# Tuning a minibinder against a DUF559 domain-containing protein

Target, a DUF559 domain-containing protein: MPDNNDITKRRPGKTQQARRLRKTNTEEEYRLWSDLRDRRLNGHKFARQIPLGPYLVDFLCRDKSLIVEIDGFQHAASPSDVIRSRWLNTHGYSVLRFWNHEITSERRAVLETVLAALEGQIFERDDVLRFYPAIQLTEHGGK

Starting binder: MEEIREEMRREIRREMEELKRRIEEQGLPPDSEAASAYRLIARQFEKGASPLFLFFLLRKLARVLD

Computed backbone of the complex, before any changes:
């Protein structure tokens, strides 16, 4: 009858159901990554899973300071999502967000949107496109 | 593929005219997000952006007008 005080390492969440929503986001992340990696989108270099301050962003093109993020729910705009995007914007990054279903059913349009943002065709804050630009000292590049 | 692209561009033009009419009927000002999104779509259309991309943008705009 073992009765140890060191039982803490024997009780990892053995009864808890891990949230499985990560599987869906992980698949969409891999799908988009397969199109972005190795400079496949018109030569632009992306990296994935990049720590920026307190956050881990899905995809980053450093040369353009563009972050691309995949949202797991159609309307999952929590207060923490707003704080996250604002922090990124004030630290010089633009954020472009897509829903999971857009990655799976609108793949070509998603890539065209990313490319348009990389190339300066999308430059103003736009809740319709879900594009949130970096805070800039001047805005003549955006006309 | 090019034939399908041309037919889709004709449909896109009709959809753009319809959405412009809806913006005007709702009395939305030129600096509204809907009007701004419309001008972005029109710029992309004139540049020859892909029909699938344009339909994607049009769907997003239509949702805002609903």
């Amino acid at each position: 009858m073992p009765d140890n005080n060191d039982i803490t390492k024997r009780r990892p969440g053995k009864t808890q159901q891990a949230r499985r929503l990560r599987k869906t986001n992980t698949e969409e992340e891999y799908r988009l990554w397969s199109d972005l990696r190795d400079r496949r989108l018109n030569g632009h270099k992306f990296a994935r899973q990049i720590p920026l301050g307190p956050y881990l962003v899905d995809f980053l093109c450093r040369d353009k300071s563009l972050i691309v993020e995949i949202d797991g729910f159609q309307h999952a705009a929590s207060p923490s999502d707003v704080i996250r995007s604002r922090w990124l914007n004030t630290h010089g990054y633009s954020v472009l967000r897509f829903w999971n279903h857009e990655i799976t059913s609108e793949r070509r349009a998603v890539l065209e949107t990313v490319l348009a943002a990389l190339e300066g065709q999308i430059f103003e804050r736009d809740d319709v496109l879900r594009f949130y630009p970096a805070i800039q000292l001047t805005e003549h590049g955006g006309k | 593929m090019e034939e399908i692209r041309e037919e889709m561009r004709r449909e896109i033009r009709r959809e753009m005219e319809e959405l412009k009419r809806r913006i005007e009927e709702q009395g939305l000002p030129p600096d509204s997000e809907a009007a701004s999104a419309y001008r972005l779509i029109a710029r992309q259309f004139e540049k020859g952006a892909s029909p699938l991309f344009l339909f994607f943008l049009l769907r997003k705009l239509a949702r805002v007008l609903d």

All structures and binding changes here are computational predictions, not experimental observations.

## The loop and helix 3

The first mutant is S50P, in the binder loop before helix 3, where serine only grazes target E112. The calculation strongly favors it, making it the best design so far. Proline rests against E112, and three other binder residues gain contacts: R43 forms a salt bridge with target E124, Q44 hydrogen-bonds to the target Q121 backbone, and F53 reaches target A116. Proline restricts the backbone, so it may hold the loop in a shape that seats both neighboring helices.

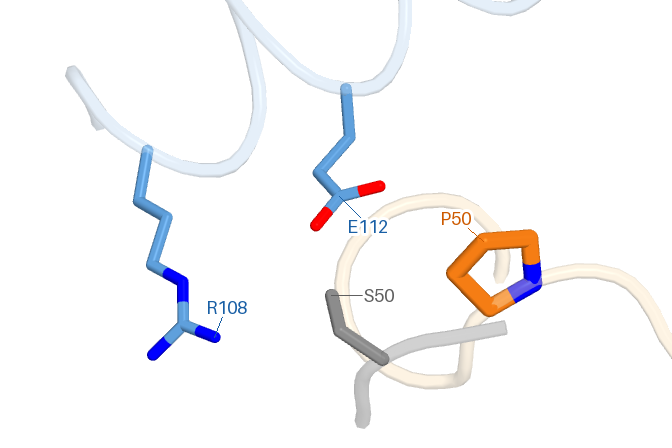
S50P beside target R108 and E112, with the old side chain gray, the new one orange and target residues blue. In every panel, a dashed line is a polar contact in that particular model; a bond that most other predictions lack is treated as absent in the text.

Next come F56Q and L61G, both in helix 3. F56 lies against target F98, E102, E106, A109 and T113, while L61 brushes target V128. The pair is strongly disfavored, and no reliable bound arrangement emerges. Losing a broad aromatic contact could explain this, as could putting flexible glycine in a helix.

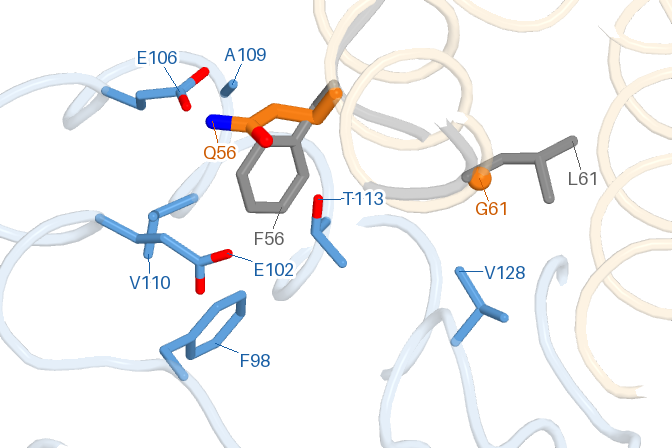
F56Q and L61G laid onto the earlier design's pose, with target F98, E102, E106, A109, V110, T113 and V128.

## Helices 1 and 2 and the target's acidic loop

E7R reverses a charge in helix 1, where the glutamate has no lasting contact with the target. The calculation disfavors it. Arginine finds no steady partner either, so the contacts don't explain the result.

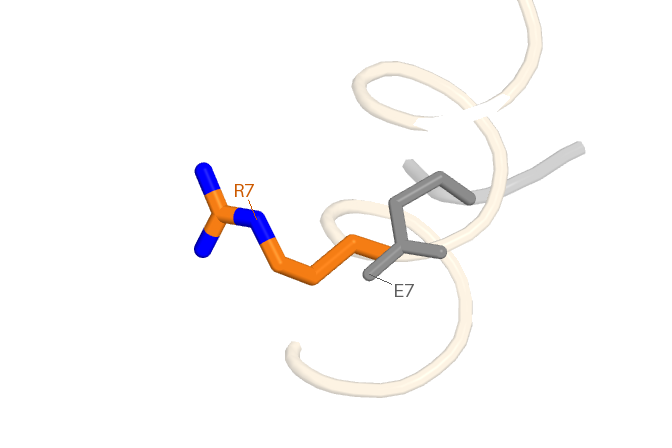
E7R, with no target residue close enough to be drawn.

E33H changes a helix 2 glutamate that sits against target D127, close to a like charge. This mutant is disfavored, even though histidine keeps the contact and hydrogen-bonds to D127. Relieving the repulsion is apparently not enough.

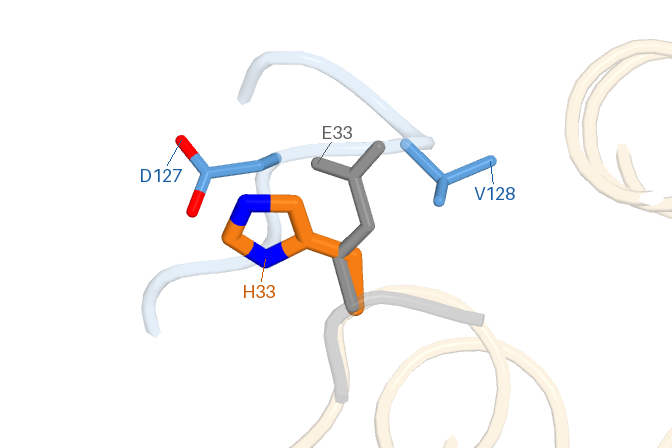
E33H with target D127 and V128.

A37L and F56Y are tried together. A37, in helix 2, touches target V128, and F56 covers the patch around target F98 and A109. The combination is disfavored by the calculation. The binder shifts: L37 only skims target D126, and Y56 hydrogen-bonds to target E102 but leaves F98 and T113. Binder E33 and S36 gain hydrogen bonds, but E33 also nears the negative target D126, and the R43 salt bridge and Q44 hydrogen bond disappear. Either larger side chain could be unseating the binder.

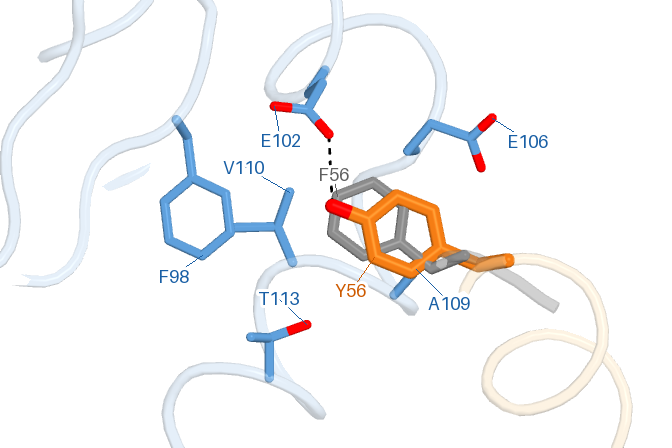
F56Y with target F98, E102, E106, A109, V110 and T113.

Another mutant pairs L40F with L61P. L40, in helix 2, nestles against target D126 and L129, while L61 is at the fringe of target V128. The calculation strongly disfavors it and cannot place the binder with confidence. Proline probably disrupts helix 3, since it lacks the backbone hydrogen a helix uses, but the bulkier residue 40 may also contribute.

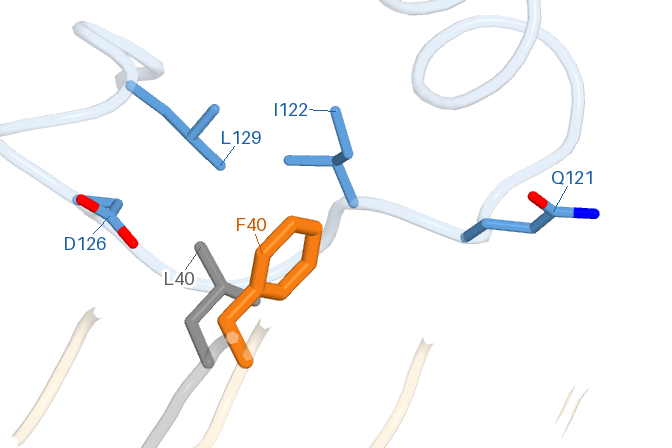
L40F with target Q121, I122, D126 and L129.

A37R puts a long, positive side chain where alanine meets target V128. It is strongly disfavored, with no dependable pose. Despite the acidic target residues nearby, this spot may only have room for something small, which would also fit the mutant containing A37L.

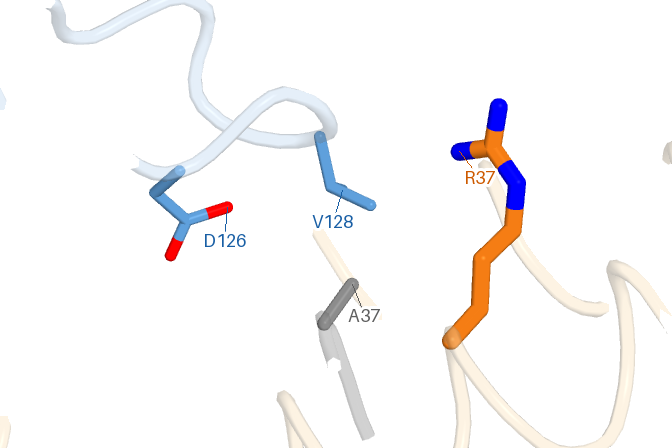
A37R with target D126 and V128.

## The lysines of helices 2 and 3

K47W replaces a helix 2 lysine in light contact with target Q121 and F123. The calculation is essentially indifferent, so the swap is not kept. Tryptophan lies against F123, but this aromatic contact seems to bring no net benefit.

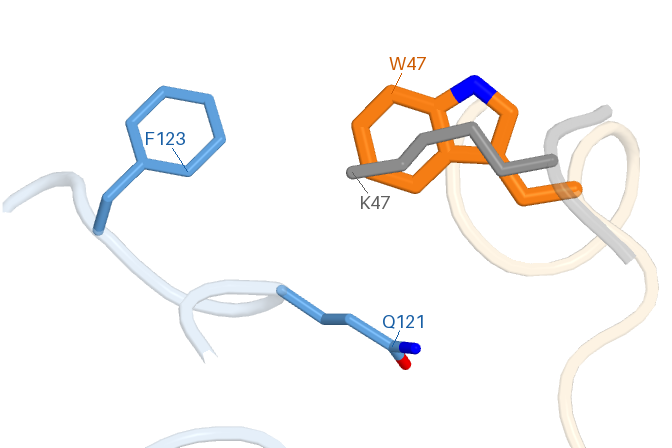
K47W with target Q121 and F123.

K60L changes a helix 3 lysine that forms a salt bridge with target E102 and lies along target V128 and L129. The swap is strongly disfavored, leaving the binder's placement uncertain. Lysine likely does two jobs here, with its carbon chain covering nonpolar surface and its tip pairing with the acid. Leucine is shorter and offers no charge.

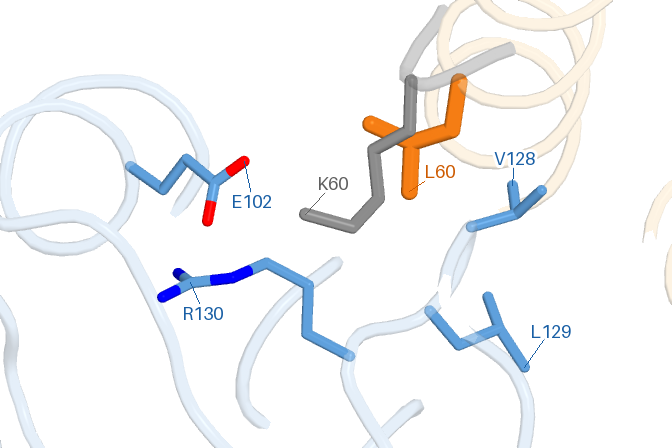
K60L with target E102, V128, L129 and R130.

K47R returns to the lysine at the edge of target Q121 and F123. This one is favored, and it joins S50P in the best design so far. Arginine settles against Q121, although binder L57 loses its contact with target L129. The flat, polar guanidinium group may suit that glutamine better than lysine or tryptophan does.

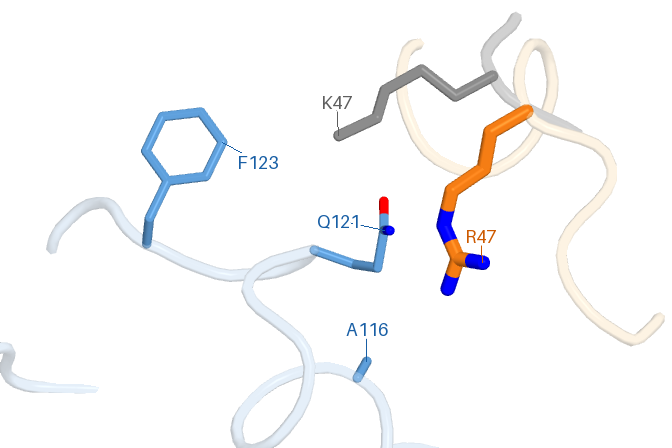
K47R with target A116, Q121 and F123.

## The binding face across helices 2 and 3

L40Y comes with R63K. L40 contacts target D126 and L129, and R63, in helix 3, only just reaches target W99. The calculation strongly disfavors the pair and gives no trustworthy complex. Crowding by tyrosine is plausible, though this mutant cannot separate the two swaps.

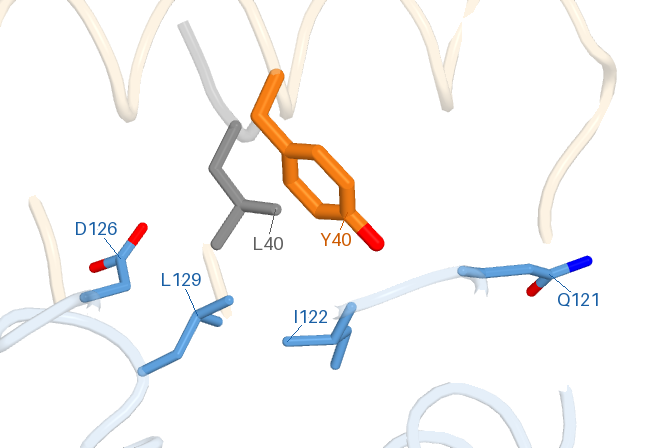
L40Y with target Q121, I122, D126 and L129.

E33D with R63K shortens the acid beside target D127 and again replaces the arginine near target W99. The mutant is disfavored. D33 still holds a negative charge against D127 and K63 has no stable partner, although binder R43 picks up target F123. Either swap could carry the cost.

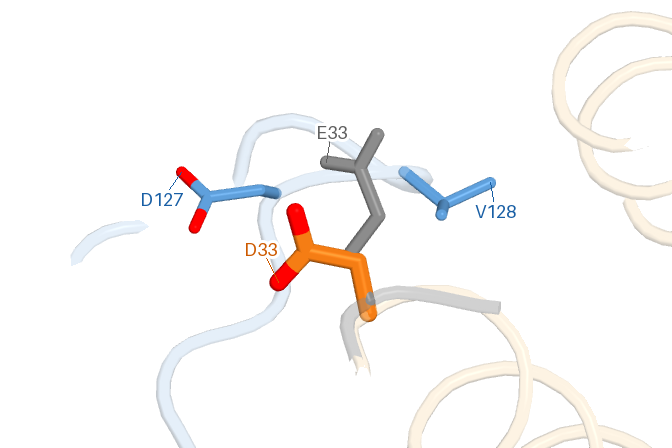
E33D with target D127 and V128.

L40F is now tried alone, replacing the leucine on target D126 and L129. It is strongly disfavored by the calculation. Phenylalanine keeps both contacts and adds target E124, and binder L57 regains target L129. However, binder Q44 loses its hydrogen bond to target Q121, R47 comes off that same residue, and P50 leaves target E112. The ring seems to gain local contact at the expense of the fit elsewhere.

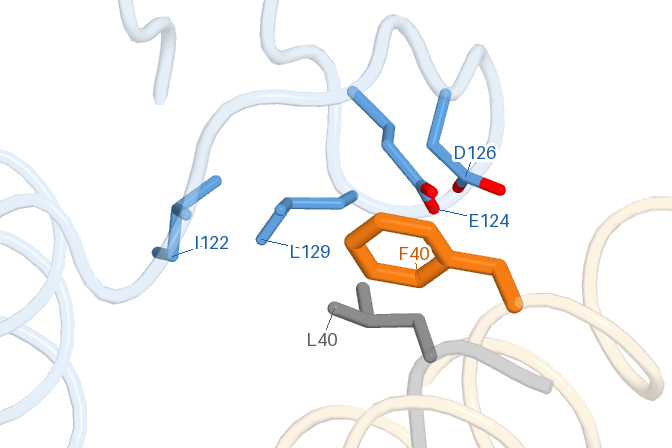
L40F with target I122, E124, D126 and L129.

The next mutant combines E33I and F53M. E33 faces the like charge of target D127, and F53, in helix 3, covers target E112, T113, A116 and I122. The calculation favors the pair, and both swaps enter the best design so far. I33 touches D127 without repelling it, M53 keeps all the old partners except A116, and binder K60 gains a hydrogen bond to the target V128 backbone. Uncharged, nonpolar packing at 33 may help, as may a more flexible side chain at 53, but neither is tested alone.

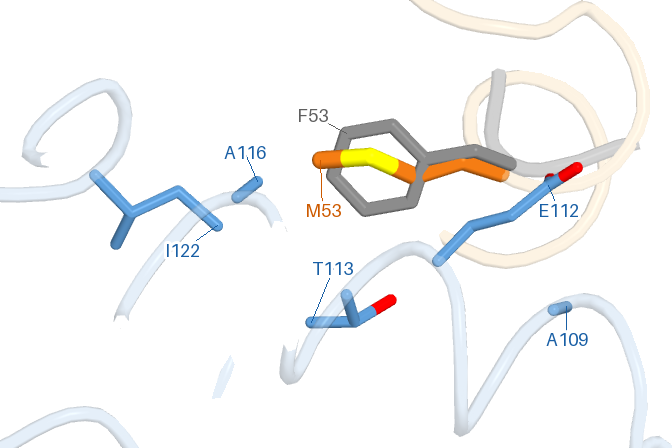
F53M with target A109, E112, T113, A116 and I122.

L40F is repeated on this new background, where leucine still meets target D126 and L129. It is disfavored, though less severely than before. The ring again adds target E124, and binder R47 moves to target F123 and a salt bridge with E124. Both binder links to target Q121 are lost again, suggesting that they matter more than the contacts replacing them.

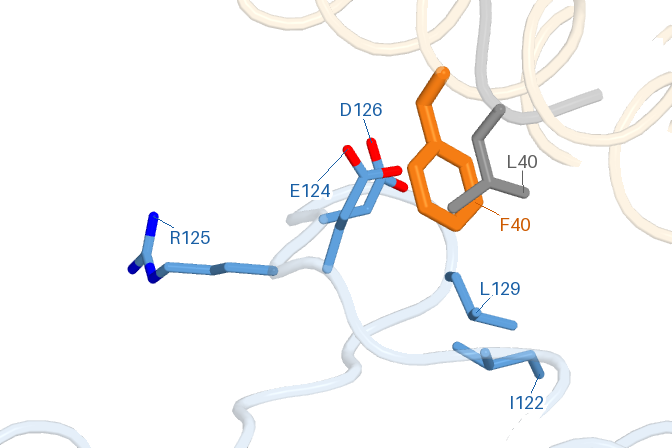
L40F with target I122, E124, R125, D126 and L129.

## The salt bridges of helix 3

R59A removes the arginine that pairs with target E106. The calculation shows no real preference, so R59 stays. Alanine makes no lasting contact, and binder K60 loses its backbone hydrogen bond to target V128. The R59 bridge may be worth little, as is common where water competes for the charges.

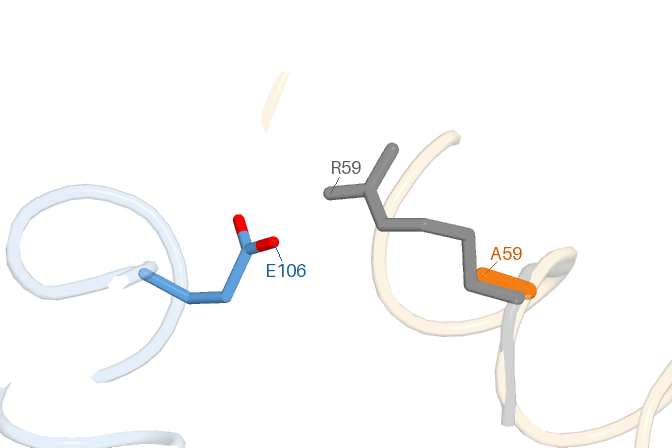
R59A with target E106.

K60I and L61Y change adjacent residues. K60 bridges to target E102, hydrogen-bonds to the target V128 backbone and lies on V128 and L129, while L61 has only a glancing contact with V128. The pair is strongly disfavored, and no convincing pose is found. Losing the lysine is a likely cause given K60L, though tyrosine may add to the penalty.

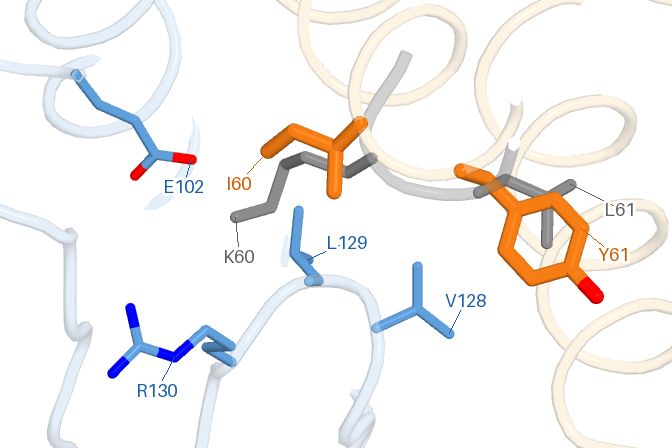
K60I and L61Y with target E102, V128, L129 and R130.

## The whole interface

The overall best design carries E33I, K47R, S50P and F53M. The calculation strongly favors it over the start, and its interface is predicted with confidence.

Final sequence: MEEIREEMRREIRREMEELKRRIEEQGLPPDSIAASAYRLIARQFERGAPPLMLFFLLRKLARVLD

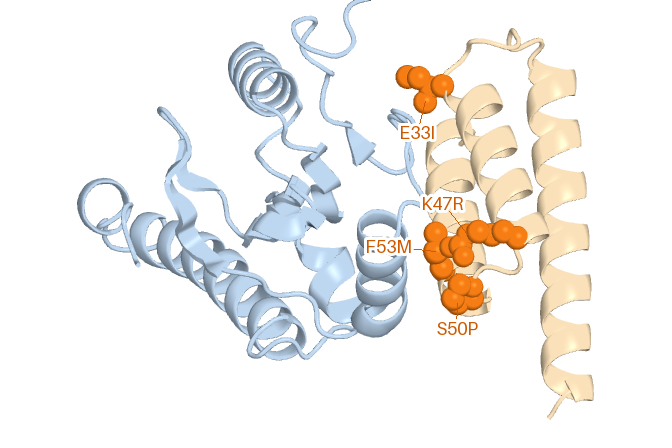
The final complex, with the target pale blue, the binder pale orange and side chains that differ from the start as orange spheres.

Against this target, the predictions favor two helices joined by a loop with proline at 50, the swap with the largest predicted gain. On binder helix 2, they prefer a small A37 against target V128 and an aliphatic L40 against target D126 and L129. Further along, polar side chains fit, with R43 pairing with target E124 and Q44 and R47 holding target Q121.

On binder helix 3, the preferred designs keep the aromatic F56 over target F98 and A109, and K60 spanning target E102, V128 and L129. The R59 salt bridge appears dispensable. Nonpolar I33 and M53 are favored as a pair.

The predictions argue against bulky residues at binder position 37, aromatic rings at 40 and purely hydrophobic replacements at 60. Glycine and proline at 61 also look risky, though both appear only alongside other swaps. An added contact is a poor guide by itself, since several disfavored mutants gain one while losing their hold on target Q121.